User: The target is a bacterial SRPBCC family protein.

Target sequence: MQRLIFDHDYSLPPERVFAYLSEHENLGPLFGARILRLRDGTDGHRNGVGSARELKVGPAPPFEETVTEFVPNELIAYEITKGSPLKGHHGEMRFTPEGEGTHLHYEIAFSSKLPGVDFIVAQGLKRNVAKGLASVESAA

Starting nanobody sequence: QLQLVESGGGLVQAGGSLRLSCTASGSVFVAGWFRQGPGKEREFVAVISTFGGLTYYVDSVKGRFTISRDNAKNTLYLQMNSLKSEDTAVYYCAAIDLGNLDDTYWGKGTRVTVSS

Predicted complex (target, then binder):
């Protein structure tokens, strides 16, 4: 069982940080993945609830993540819906105003079907997510 | 049906070395080594990913054991150095099939005995 928590402060306002991180294709660097949009959301937002992405990480077969909660400028949650060696995967980004900027609290939790695989995945995520989140200030 | 066959087990003196092999009948996605000592539950030893060559080891074997793959031979290796008596166990390879990520396959095991 892995639980990864990332906390990051941005000088950018919540709407800017949220808009950048809600766009599926912008998440590639965080996951070390090539990302392809599969579906738009069904809640009136293109990147909202029901929107989905395909992720291709190295030689692995692609897998699918679907947004399950979407509150503009406040919350994005998602889960793996297809094709992964992981179990119980859940990701959640919370955005809160902090002065004129934004605090991001990002949690990723999962386990694996074959013991030990979750530790390998966690190692890769820690490095890539931290690096990708650090780049948001200049890219957004 | 993915089949996994371990080999290379045997009797070795403490401080010695041994190399285990596991040959797969087809392509695997991720693979690892597990072991079950006398009177103990099966425990994780090491795992290797197919991309990036990422590895993970249980603390008790770090620095002594090395997991590796030869993709051309569909073979997984465990090089075991500086063996201790607590390494005595039946060693199993396990893998996730590349064609069906929901299925985990196990070998029948190979016995390693480390004598004092």
């Amino acid at each position: 069982m892995q639980r990864l928590i990332f906390d990051h402060d941005y000088s950018l306002p919540p709407e800017r940080v949220f808009a950048y991180l809600s766009e599926h294709e912008n998440l590639g660097p965080l996951f070390g993945a090539r990302i392809l949009r599969l579906r738009d959301g069904t809640d009136g937002h293109r990147n909202g609830v029901g929107s989905a992405r395909e992720l291709k990480v190295g030689p692995a077969p692609p897998f699918e993540e679907t947004v399950t909660e979407f509150v503009p400028n406040e919350l994005i949650a998602y889960e793996i819906t297809k094709g992964s060696p992981l179990k119980g995967h859940h990701g959640e980004m919370r955005f809160t105003p902090e002065g004129e900027g934004t605090h991001l609290h990002y949690e990723i939790a999962f386990s694996s079907k074959l013991p030990g695989v979750d530790f390998i995945v966690a190692q890769g995520l820690k490095r890539n997510v931290a690096k990708g989140l650090a780049s948001v200030e200049s890219a957004a | 049906q993915l089949q996994l066959v371990e080999s290379g087990g045997g009797l070795v003196q403490a401080g010695g070395s041994l190399r285990l092999s596991c040959t797969a009948s087809g392509s695997v996605f991720v693979a690892g080594w597990f072991r079950q000592g006398p009177g103990k539950e099966r425990e994780f030893v090491a795992v290797i990913s197919t991309f990036g060559g990422l590895t993970y080891y249980v603390d008790s074997v770090k620095g002594r054991f090395t997991i590796s793959r030869d993709n051309a031979k569909n073979t997984l290796y465990l090089q075991m150095n500086s063996l201790k008596s607590e390494d005595t166990a039946v060693y199993y390879c396990a893998a996730i099939d590349l064609g069906n990520l929901d299925d985990t396959y196990w070998g029948k095991g190979t016995r390693v005995t480390v004598s004092s």

All structures and binding effects discussed here are predicted rather than measured.

The first round is V30A, numbering sequentially along each chain. The binder's Val30 rests against Val117 in a target helix. What happens?

Advisor: The result is a predicted gain, and V30A enters the working design. Ala30 only grazes the target's Leu114 and Val117. A smaller side chain may let the surrounding binder surface settle more comfortably against these hydrophobic residues.

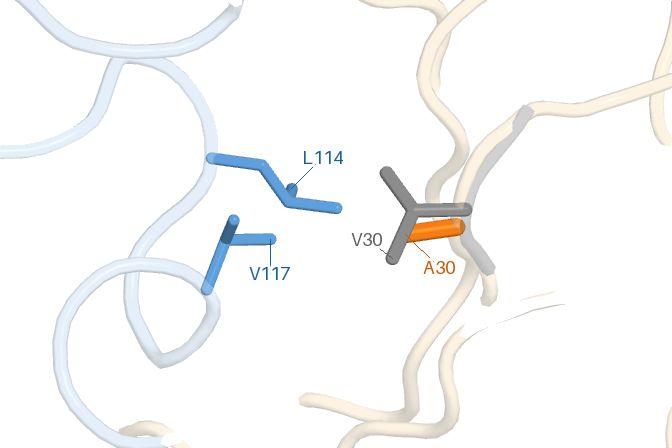
V30A is shown with the old side chain in gray, the new one in orange, and the target's Leu114 and Val117 in blue. Here and below, any dashes link polar atoms that lie close in one sampled model; the discussion ignores those that don't recur across predictions.

User: The binder's Phe51 lies against Pro59 in a target loop. What does F51N do?

Advisor: Predicted binding is essentially unchanged, so the working design keeps Phe51. Asn51 makes no lasting contact with the target, which suggests that the ring's contact with the proline is dispensable in this design.

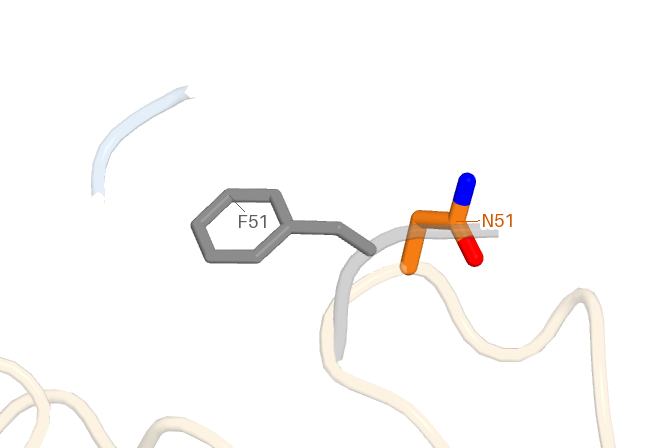
F51N is shown with the old binder laid onto the new pose and no target residue near enough to draw.

User: How about S49L? The binder's Ser49 sits against Ile120 in the target helix.

Advisor: This brings a predicted gain and is carried forward. Leu49 reaches both Val117 and Ile120 of the target, and probably suits that greasy surface better than a small hydroxyl side chain does. Elsewhere, the binder's Phe51, Tyr56 and Leu101 pick up the target's Pro61, Ile120 and Gly83, respectively, while Leu101 leaves Pro61 and the binder's Trp106 leaves the target's Leu114.

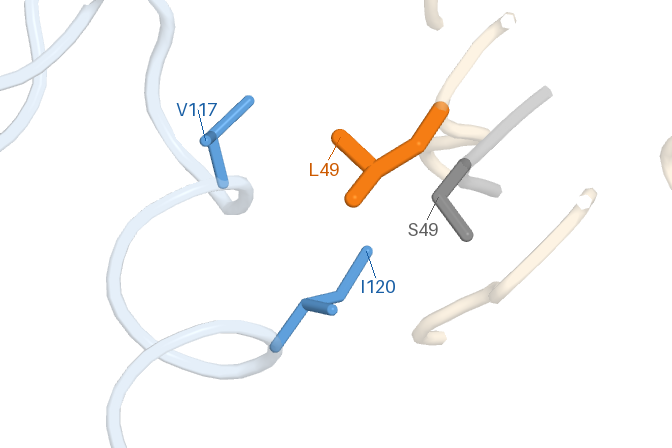
S49L appears beside the target's Val117 and Ile120.

User: The binder's Val47 touches the target's Gly116 and Ile120. What comes of V47L?

Advisor: A large predicted loss, so Val47 stays. Leu47 meets the target's Leu114, Gly116 and Val117 but not Ile120, and the binder's Leu49 loses Val117. The longer side chain seems to compete with its neighbor for space.

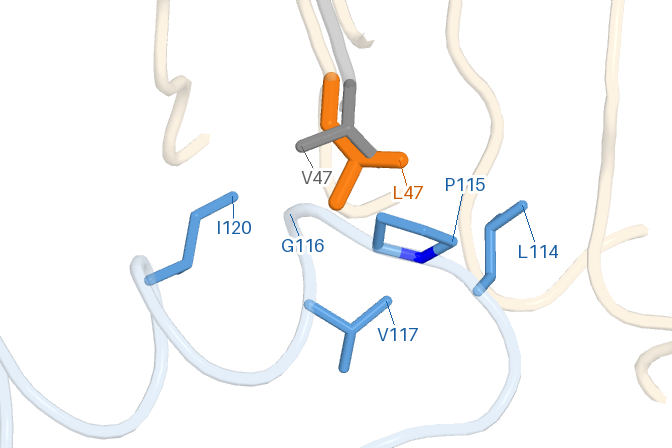
V47L is drawn with the target's Leu114, Pro115, Gly116, Val117 and Ile120.

User: And V47W, replacing that same valine next to the target's Gly116 and Ile120?

Advisor: Here too the predicted loss is large, and valine remains. The binder cannot be placed reliably, so there are no new contacts to describe. Together with the leucine result, this suggests there is little room for anything bigger than valine.

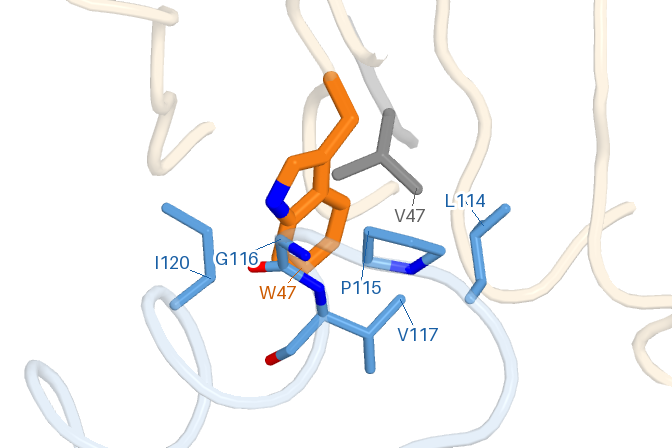
V47W is shown with the target's Leu114 through Val117, plus Ile120.

User: The binder's Phe51 now spans the target's Pro59, Ala60 and Pro61. How does F51S fare?

Advisor: It gives a predicted loss and is set aside. Ser51 keeps only Pro59, and the binder's Leu101 loses the target's Gly83. Reduced coverage of the loop may contribute, but it cannot be the whole explanation, since asparagine is tolerated without stable contacts in the earlier design with Ser49.

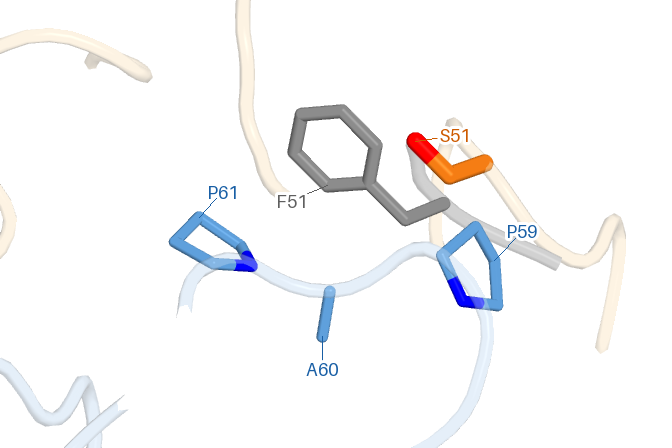
F51S appears beside the target's Pro59, Ala60 and Pro61.

User: What about F29Y? The binder's Phe29 contacts two target loop prolines, Pro61 and Pro85.

Advisor: The round yields a predicted gain, and Tyr29 joins Ala30 and Leu49 in the working design. The new ring rests on Pro85 alone. Tyrosine preserves an aromatic face for the proline, and its hydroxyl might suit a partly exposed site, though the contacts themselves do not explain the gain.

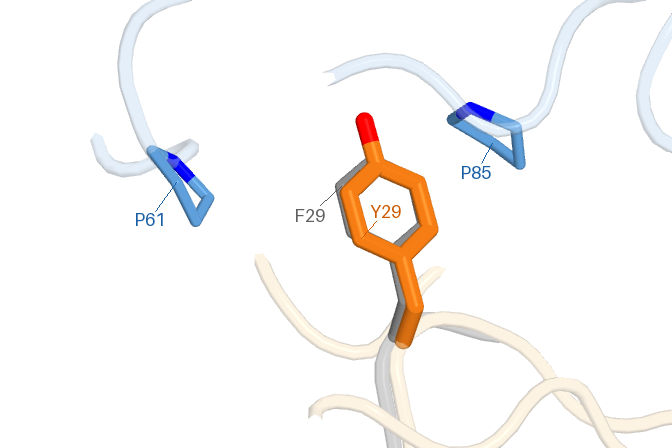
F29Y is drawn with the target's Pro61 and Pro85.

User: The binder's Ala94 just brushes Leu114 in a target loop. What follows from A94F?

Advisor: A large predicted loss follows, so alanine is retained. Phe94 does press against Leu114, but the binder's Val47 loses the target's Ile120, and Leu49 loses the target's Val117. The bulky ring likely wedges the binder away from the helix.

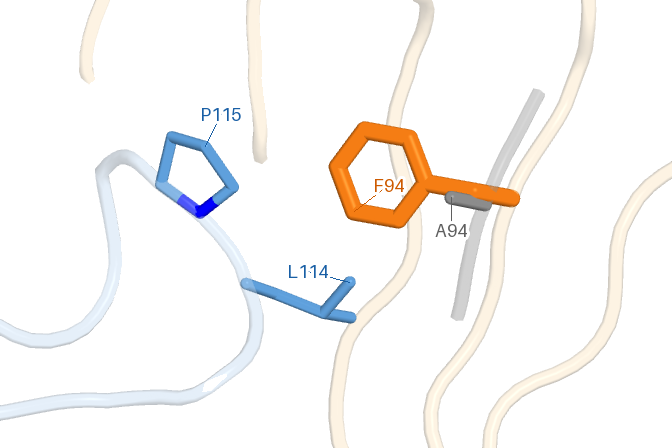
A94F is shown near the target's Leu114 and Pro115.

User: With Tyr29 in place, the binder's Phe51 still covers the target's Pro59, Ala60 and Pro61. What does F51S do in this setting?

Advisor: It again produces a predicted loss, and Phe51 stays. Ser51 touches Pro59 and Ala60 but misses Pro61. The binder's Tyr56 and Leu101 lose the target's Gln123 and Pro85, respectively, and the binder's Asp102 trades a backbone hydrogen bond to the target's Lys113 for a salt bridge with it. The effect may therefore involve a shift across the interface.

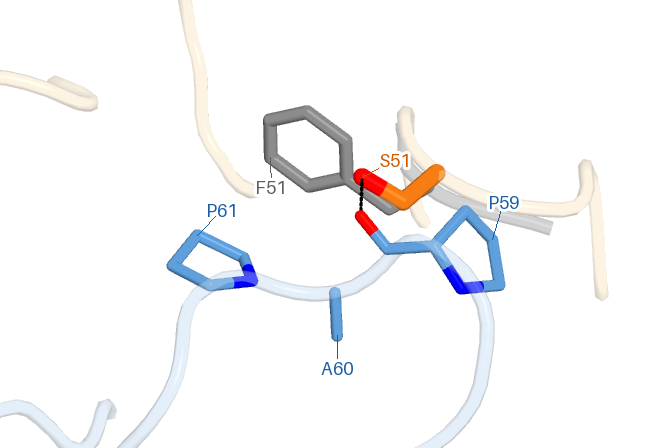
F51S in the Tyr29 design appears with the target's Pro59, Ala60 and Pro61.

User: The binder's Leu49 lies against the target's Val117 and Ile120. How does L49Y turn out?

Advisor: The working design keeps leucine, because tyrosine brings a large predicted loss. Tyr49 touches the same two residues, so the contacts alone offer no explanation. Plausibly, a rigid ring with a polar tip fits this aliphatic patch less well than leucine.

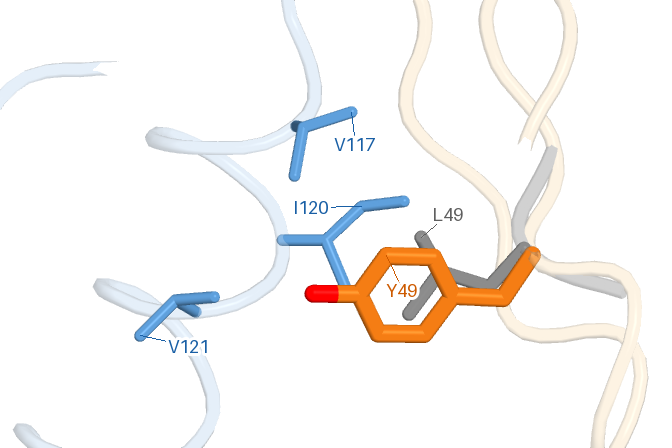
L49Y is drawn with the target's Val117, Ile120 and Val121.

User: What happens with F51I, replacing the binder's ring along the target's Pro59, Ala60 and Pro61?

Advisor: The predicted loss is large, and the mutation is dropped. Ile51 retains Pro59 and Ala60 only. The binder's Tyr56 and Leu101 lose the target's Gln123 and Gly83, respectively, while its Asp102 again swaps the backbone hydrogen bond for a salt bridge with the target's Lys113. Hydrophobicity alone appears insufficient here. Isoleucine's branching near the backbone might disturb the binder's loop.

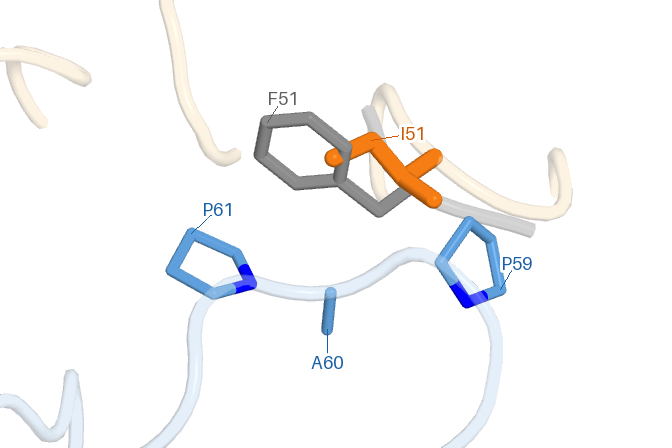
F51I is shown against the target's Pro59, Ala60 and Pro61.

User: The binder's Thr104 has only glancing contact with the target's Lys113 and Leu114. What does T104V change?

Advisor: Predicted binding holds about level, so Thr104 remains. Val104 sits more closely against both residues, and the binder's Tyr29 picks up the target's Pro61. Extra nonpolar contact here apparently adds little.

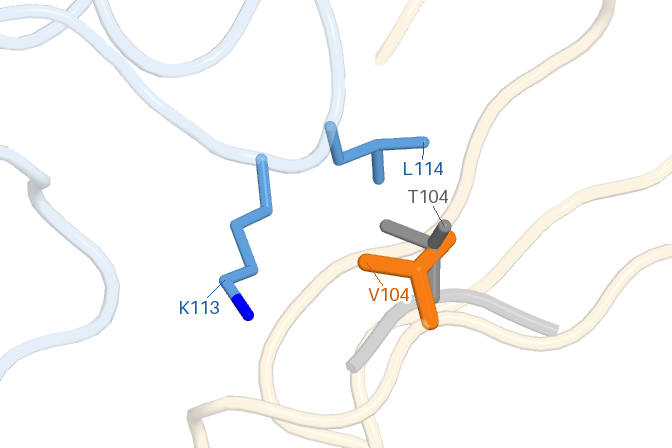
T104V appears with the target's Lys113 and Leu114.

User: And A31V? The binder's Ala31 lightly touches the target's Leu114.

Advisor: There is no appreciable predicted change, and the working design keeps Ala31. Val31 also only skims Leu114, so its added carbons probably bury little of the target.

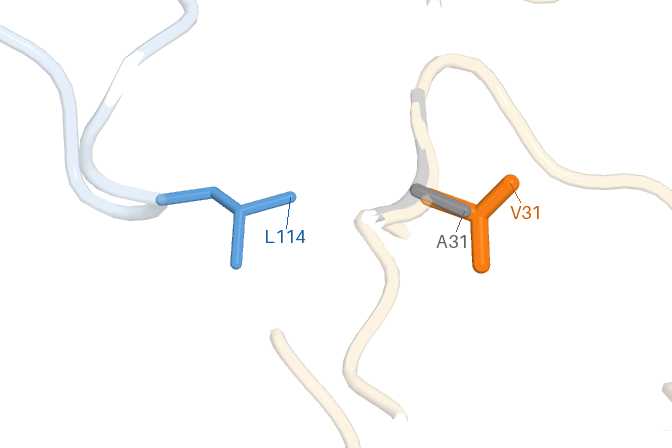
A31V is drawn beside the target's Leu114.

User: What does A31N do to that alanine at the fringe of the target's Leu114?

Advisor: This round is also neutral in the predictions, leaving alanine in place. Asn31 has no consistent target contact. With both a polar and a nonpolar replacement tolerated, the position seems to contribute little to the interface.

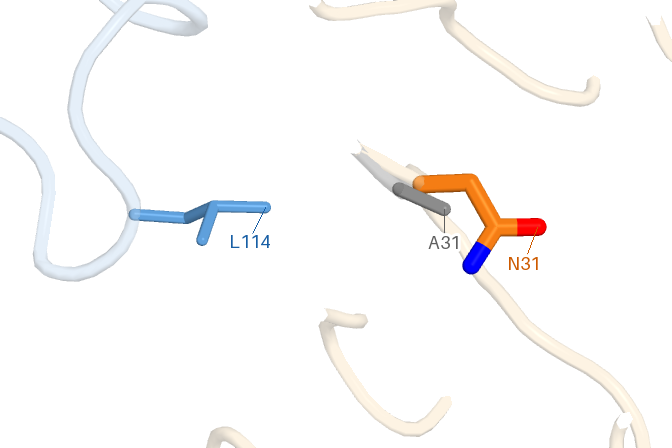
A31N is shown with the target's Leu114.

User: The binder's Ala30 grazes the target's Leu114 and Val117. What is the effect of A30L?

Advisor: It causes a large predicted loss, so Ala30 stays. Leu30 contacts the target's Pro85, Leu114 and Val117, and the binder's Tyr29 gains the target's Pro61. However, the binder's Leu49, Tyr56 and Ile96 lose the target's Val117, Gln123 and Pro85, respectively. Bulk here likely displaces other contacts, which also fits alanine's advantage over valine.

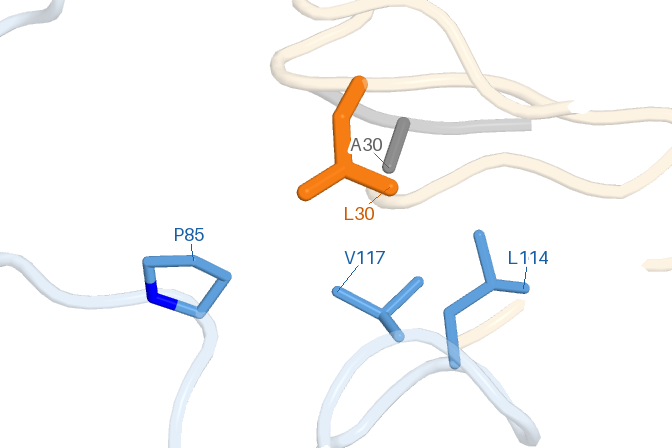
A30L appears among the target's Pro85, Leu114 and Val117.

User: Which design comes out best overall, and what does this target want from a binder?

Advisor: The best design combines F29Y, V30A and S49L, with a large predicted gain over the start and a confidently modelled interface.

Its sequence: QLQLVESGGGLVQAGGSLRLSCTASGSVYAAGWFRQGPGKEREFVAVILTFGGLTYYVDSVKGRFTISRDNAKNTLYLQMNSLKSEDTAVYYCAAIDLGNLDDTYWGKGTRVTVSS

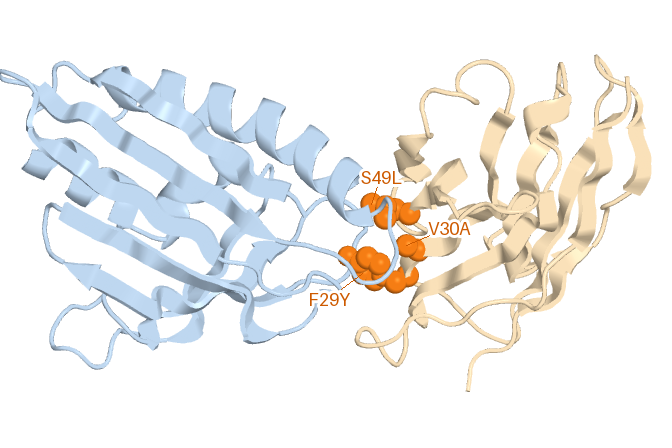
The whole final complex shows the target in pale blue, the binder in pale orange, and the side chains changed by F29Y, V30A and S49L as orange spheres.

The predictions favor a closely fitted hydrophobic surface along the target's loop and helix from Leu114 to Gln123. The binder's Phe34, Phe44 and Ile96 cover the loop end, Val47 bridges loop and helix, and Leu49, Leu54 and Tyr56 gather around the target's Ile120. Among the side chains tried, the preference is for compact valine at 47, aliphatic leucine at 49 and small alanine at 30 and 94.

At the target's proline-bearing loops, the predictions favor the binder's Tyr29 against Pro85 and support keeping its Phe51 along Pro59 to Pro61, although asparagine at 51 is neutral in an earlier design. The binder's Leu101 covers the target's Gly83 to Pro85, while its Asp102 forms a salt bridge with the target's Lys87 and a backbone hydrogen bond to Lys113. The roles of unmutated positions rest on modelled contacts alone.

The changes to avoid are added bulk at binder positions 30, 47 and 94, tyrosine at 49, and serine or isoleucine at 51. The mutations tried at 31 and 104 make little difference. Overall, the predictions favor side chains that fit the available space without pushing their neighbors off the target.